Designing a minibinder against Nocardia RNA polymerase subunit beta

The binder covered a surface of the target, Nocardia DNA-directed RNA polymerase subunit beta, where a helix and nearby strands offered hydrophobic side chains among charged ones.

Target: MSVCDFYRRVCDLPAEVNPPHLGRITLRAGRVCGLMMPAFIGSEVKAWMHRAGQQTGPVLTHPRSQRWTFLTAPDLPEDIRLFAEMSRLSVSILRAGEIALPGPGQRPGLFRAWVHPPRDPYRPQGRLVVEAIRRCAAQHTRQRWAVKAPPPVPPQAGR

Starting binder: DEEEAKEDLIEVLERLKNSGGSRKYKKQQMSTAQRFAKKLKVFHLFSSFFSIFLDDDDEEDEEDD

A model of the two together, with the target as the first chain:
């Protein structure tokens, strides 16, 4: 079974080889959506969902841009308030267009890779991932998503 | 209400203008913002934001393959 056939038939992903001569696999967003975020946010969201007993579903990494994309059901409304909220949290909602998937013929881990590979048709509802994003943001609003400056005290001792 | 939605739209457009990252996904988010602006009947107030992104048309849509 080809990788593209595995995505289509086993994982229920609308995947196609595109373009055929390069052997690239792309997912056409629509009945499957994405929530794309910086990798450090994505790792927190995945950990939170795990602690909450929720399955994360398929999660892509984009190594060059340092982003993760959660694949979800298409349940999120087209709502400006949600769009703005996600933008403030550095999250992009992908409802259309193509999302590149890992495939044969590319060096592993350089273009696209799975953080959590699909194994079946399961995808979380987008609202569950949005809730996880909101919960992580509420926990770390003062620390991780706002400040990157080094501390003023040099950390020399104890190393 | 519509005034809060307009304020949200302004914030999104400024964030997209100033953000780095993939040009492909940035264009997708800008297109979404345009649809909201048209639905709110305020597209004319923000046409300069949209034209800035549409004038840059010669680069690869994704980061390196």
């Amino acid at each position: 079974m080809s990788v593209c056939d595995f995505y289509r038939r086993v994982c229920d992903l609308p995947a196609e080889v595109n373009p055929p001569h390069l052997g690239r696999i792309t997912l056409r967003a629509g009945r499957v959506c994405g929530l794309m975020m910086p990798a450090f946010i994505g790792s927190e969201v995945k950990a939170w969902m795990h602690r909450a007993g929720q399955q994360t579903g398929p999660v892509l990494t984009h190594p060059r841009s340092q982003r993760w994309t959660f694949l979800t059901a298409p349940d999120l409304p087209e709502d400006i308030r949600l769009f703005a909220e996600m933008s403030r949290l550095s999250v992009s909602i992908l409802r259309a267009g193509e999302i590149a998937l890992p495939g044969p013929g590319q060096r592993p881990g350089l273009f696209r890779a799975w953080v959590h590979p699909p194994r079946d048709p399961y995808r979380p509802q987008g609202r569950l991932v949005v809730e996880a994003i909101r919960r992580c943001a509420a926990q770390h609003t003062r620390q991780r998503w706002a400040v990157k400056a080094p501390p003023p005290v040099p950390p020399q001792a104890g190393r | 209400d519509e005034e809060e939605a307009k304020e949200d739209l302004i914030e999104v457009l400024e964030r997209l203008k100033n953000s780095g990252g993939s040009r492909k996904y940035k264009k997708q988010q800008m297109s979404t913002a345009q649809r909201f602006a048209k639905k709110l009947k305020v597209f004319h107030l923000f046409s300069s934001f949209f034209s800035i992104f549409l004038d840059d048309d010669d680069e690869e849509d994704e980061e390196d393959d």

The 65-residue binder set two helices against target I80, F83, A84 and their neighbours, and ended in an acidic tail. All structures and outcomes here were computed, and none was tested experimentally. Each mutant was made from, and compared with, the current lead, initially the starting binder.

1. In the mutant F36L/E63D, the old phenylalanine had rested on target E78, D79, I80 and F83, and the glutamate on target R64 and S65. With these mutations, the binder was predicted to bind less avidly. L36 kept the same neighbours, while D63 only grazed target R112, and binder D8 lost its salt bridge to target R88. Either loss may have mattered.

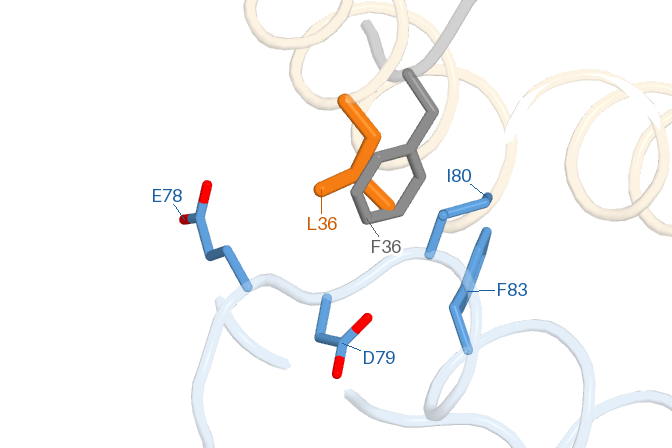
F36L beside target E78, D79, I80 and F83, with the old side chain gray, the new one orange and target residues blue. These views use one predicted model apiece and draw its polar contacts as dashes; the text goes by what most predictions agree on, which may be fewer bonds.

2. V12A/E63L replaced a valine lying against target F83 and A84, along with the same tail glutamate. The mutant showed a computed loss in affinity. A12 retained both partners, and L63 brushed target F111. Alanine perhaps filled the space less well, though its effect was not isolated.

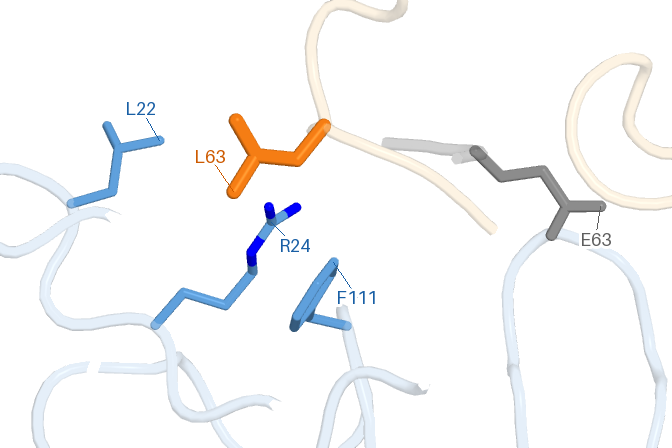
E63L with target L22, R24 and F111, the old binder overlaid on the new pose.

3. V12Q/D64Q changed that valine again, plus an aspartate skimming target F111. Owing to the pair, the modelled complex weakened greatly. No reliable binding arrangement emerged. A longer, polar side chain probably suited the hydrophobic patch at target F83 and A84 poorly.

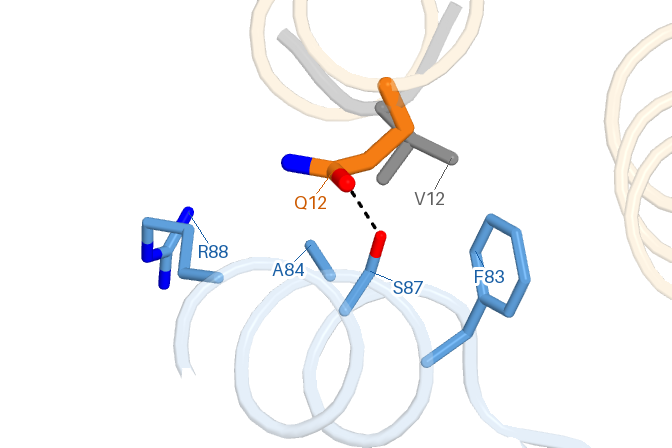
V12Q with target F83, A84, S87 and R88.

4. D8L/D61E altered one aspartate that touched target A84 and formed salt bridges with R81 and R88, and another with no regular partner. Predicted affinity improved, and this mutant became the current lead. L8 lay against target I80, R81 and A84, while E61 stayed free. Burying nonpolar surface plausibly outweighed the lost salt bridges, which often contribute little when exposed to water.

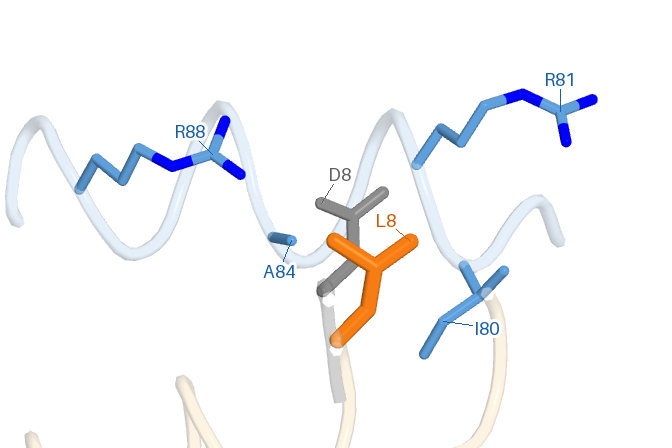
D8L with target I80, R81, A84 and R88.

5. The binder was changed by F36L/L40M, where F36 had covered target E78, D79, I80 and F83, and L40 had made no lasting contact. What followed was a predicted enhancement of binding, and both mutations were kept. L36 held the same partners, M40 reached target I80, and binder Y25 and Q29 regained contacts with target L94 and I93, respectively. Since F36L had also appeared in mutant 1, the added cover on I80 seemed the likelier cause, although the backgrounds differed.

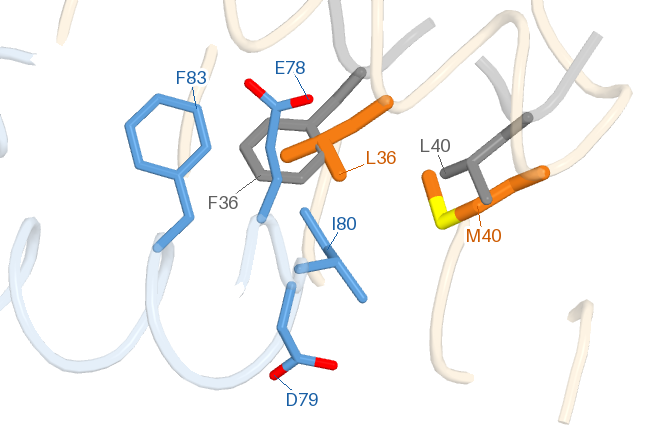
F36L/L40M with target E78, D79, I80 and F83.

6. L9M/D65Y exchanged a leucine resting on target I80 and a terminal aspartate just reaching target R24. The mutant was expected to bind less avidly. M9 still met I80, and Y65 grazed target S65, so the contacts offered no clear explanation.

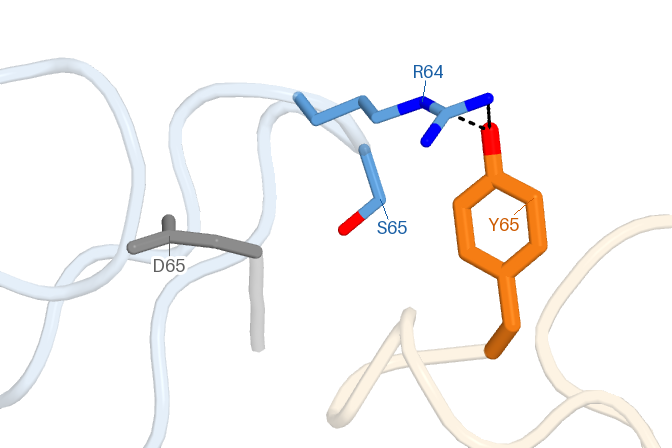
D65Y with target R64 and S65, the old binder overlaid on the new pose.

7. E11K/E63D replaced glutamates that formed salt bridges with target R88 and R112, respectively. Computed affinity showed essentially no change, and the current lead stayed. K11 had no stable partner and D63 brushed target R64, but binder D64 took up the bridge to R112, possibly compensating.

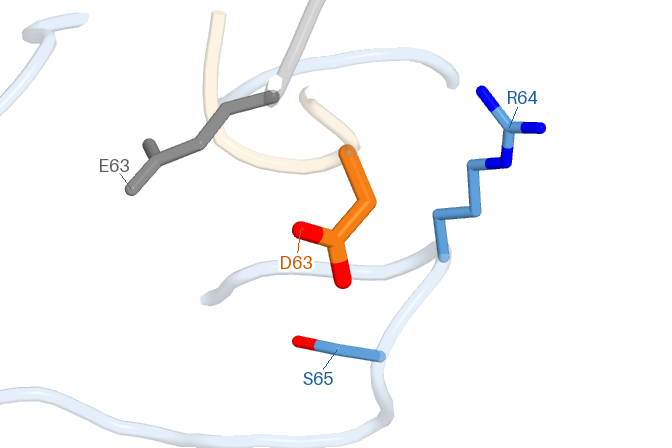
E63D with target R64 and S65, the old binder overlaid on the new pose.

8. Before Q29H/D64L, the glutamine had touched target F83 and S92 and hydrogen-bonded to the I93 backbone, while the aspartate made a backbone hydrogen bond with target R64. These mutations sharply weakened the predicted complex. The binder could not be placed with confidence. A rigid histidine ring may have failed to reproduce glutamine's bonding geometry, though the tail mutation could have contributed.

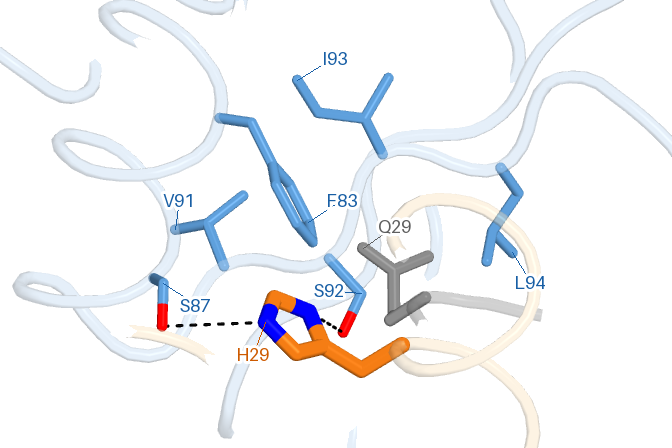
Q29H with target F83, S87, V91, S92, I93 and L94.

9. E11Q/R35H changed the salt-bridge partners of target R88 and E78, respectively. Predicted affinity was reduced. Q11 scarcely reached R88, H35 hydrogen-bonded to E78, and binder L8 slipped off target I80. Because mutant 7 had tolerated losing the R88 bridge, suspicion fell more on position 35, where a largely neutral histidine would attract glutamate less than arginine did.

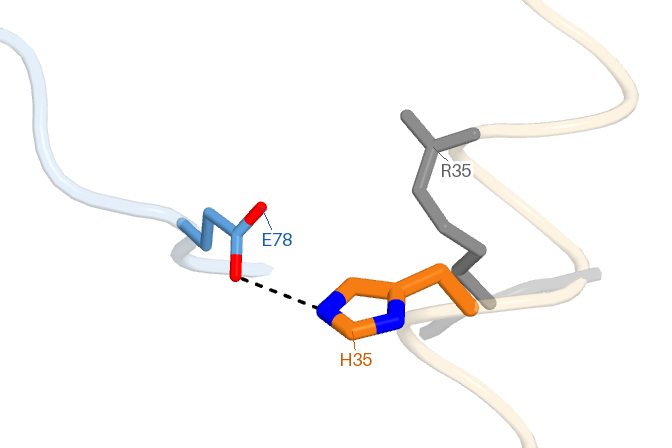
R35H with target E78.

10. The binder was altered by T32R/D65E, at a threonine seated on target F83 and an aspartate lightly touching target R24. A severe impairment of predicted binding followed. No dependable pose was found. Arginine was probably too bulky and charged for the space against F83, whereas the tail mutation was conservative.

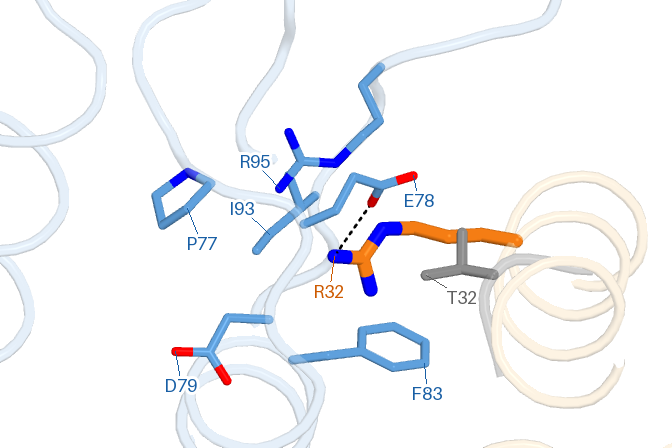
T32R with target P77, E78, D79, F83, I93 and R95.

11. G21L/M40Y replaced a loop glycine without a regular partner and the methionine on target I80. With this pair, the binder was predicted to bind more avidly, and it became the current lead. L21 leaned on target R67 and Y40 still covered I80, although binder Q29 drew away from target F83 and S92. Leucine against arginine's nonpolar stem, a broad ring over isoleucine, or both could have explained the gain.

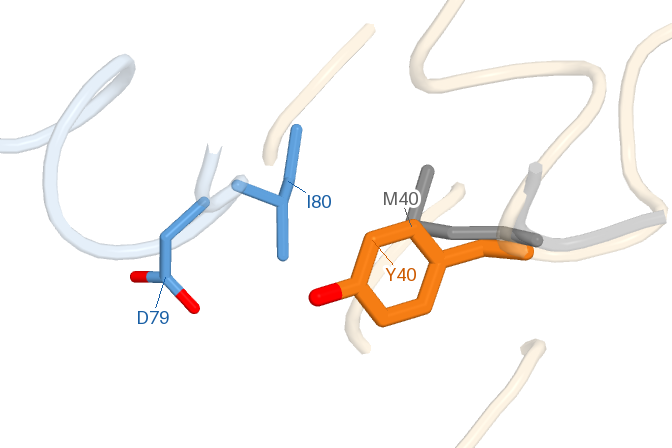
M40Y with target D79 and I80.

12. E62D/E63L changed two tail glutamates, neither then in persistent contact with the target. The mutant showed no appreciable change in computed affinity and was not kept. D62 remained free and L63 merely skimmed target R112, consistent with a loosely held tail.

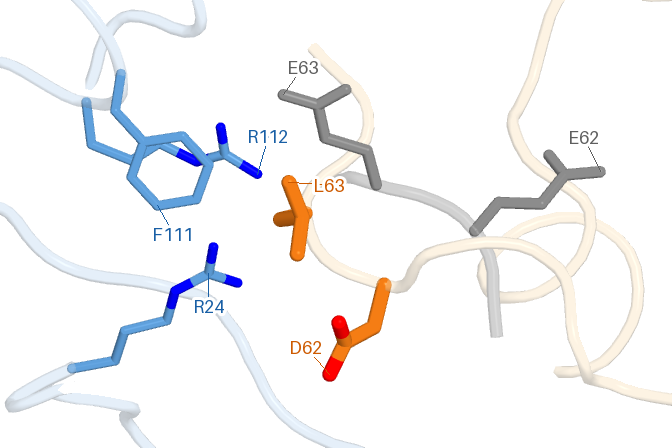
E62D/E63L with target R24, F111 and R112.

13. Q28E/E63L combined that tail leucine with mutation of a glutamine that touched target L94 and hydrogen-bonded to the A96 backbone. The modelled complex stayed about as strong, leaving the current lead in place. E28 bonded to the backbone of target R95 and A96 and rested on A96, while L63 stayed unengaged. The new bond may have offset the lost L94 contact.

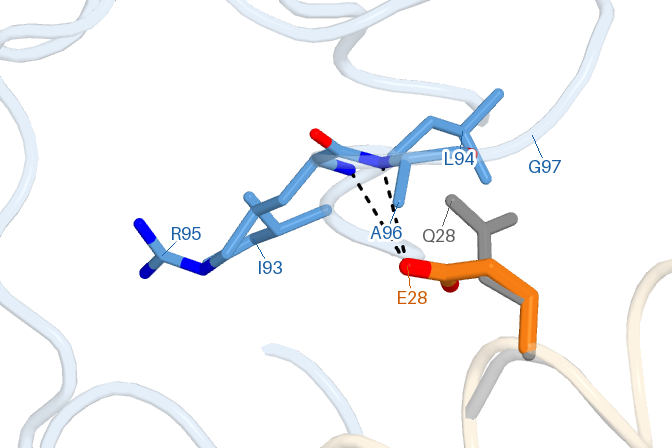
Q28E with target I93, L94, R95, A96 and G97.

14. I10T/Q28E changed the same glutamine and a first-helix isoleucine with no sustained target contact. Predicted affinity was effectively unchanged, and neither mutation was carried forward. E28 repeated its backbone bonds, and T10 found no partner, suggesting that position 10 contributed little to the interface.

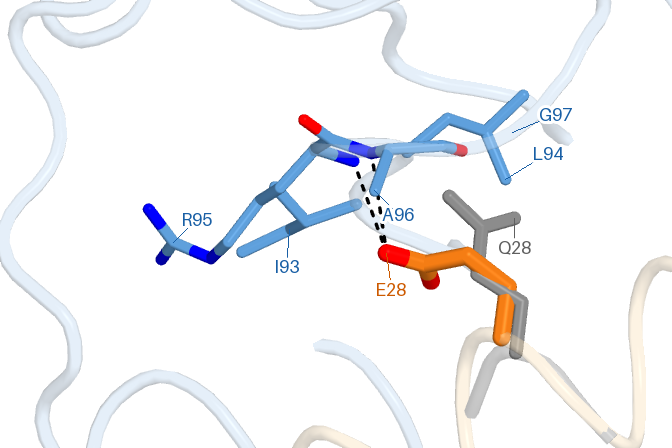
Q28E beside target I93, L94, R95, A96 and G97.

15. The binder received Q28E/D58I, changing that glutamine alongside an unengaged tail aspartate. No net effect on binding was predicted, so the current lead remained. E28 again bonded to the backbone of target R95 and A96, and I58 stayed free. Similar results with three different companions suggested that Q28E itself was roughly neutral.

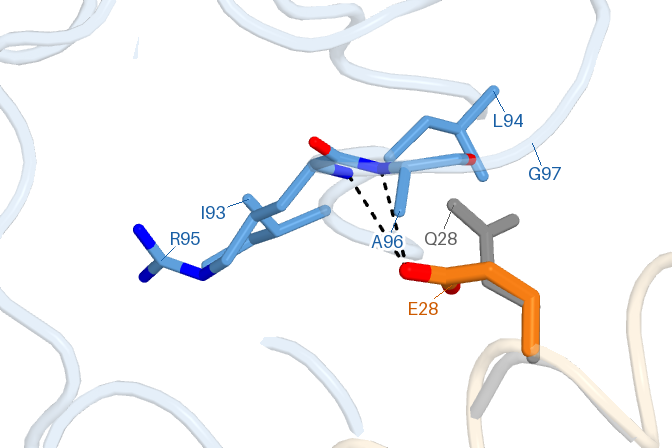
Q28E and the target stretch from I93 to G97.

16. E11Y/Q29Y replaced the glutamate paired with target R88 and the glutamine bonded to the target I93 backbone. Owing to these mutations, the computed complex weakened greatly. Y11 lay on R88 without a salt bridge, while Y29 met target F83 and S92 and bonded to the V91 backbone instead. Together with mutant 8, this suggested that rings fitted poorly at position 29, although neither mutant isolated the effect.

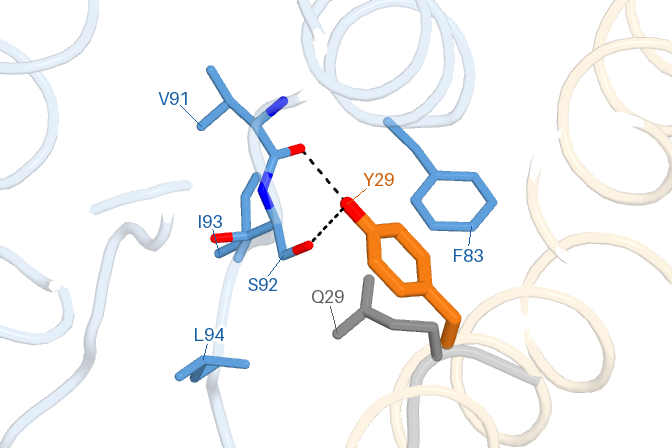
Q29Y with target F83, V91, S92, I93 and L94.

The best design was mutant 11, carrying D8L/G21L/F36L/L40Y/D61E relative to the start. Its interface was modelled with confidence, and its predicted binding was far better than the starting binder's.

Final binder: DEEEAKELLIEVLERLKNSGLSRKYKKQQMSTAQRLAKKYKVFHLFSSFFSIFLDDDDEEEEEDD

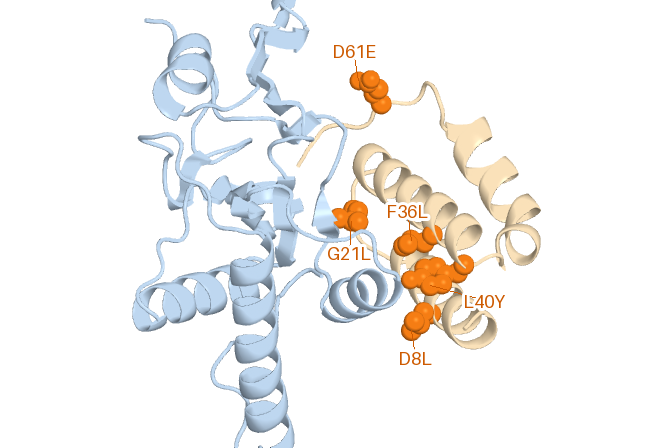
The final complex, with the target pale blue, the binder pale orange and side chains differing from the start as orange spheres.

The predictions favored hydrophobic cover over target I80, F83 and A84: leucines at binder positions 8, 9 and 36, valine at 12, compact T32 and A33, and methionine or tyrosine at 40, with L21 reaching target R67 separately. Because mutations came in pairs, these individual preferences remained inferences.

Around that core, the predictions favored glutamine at 29 for the target I93 backbone and arginine at 35 for target E78. Position 28 accepted glutamine or glutamate, while the salt bridge from binder E11 and the shifting tail contacts appeared more negotiable. The changes most worth avoiding were a longer polar residue at 12, a ring at 29 and a bulky charged residue at 32, all close to target F83.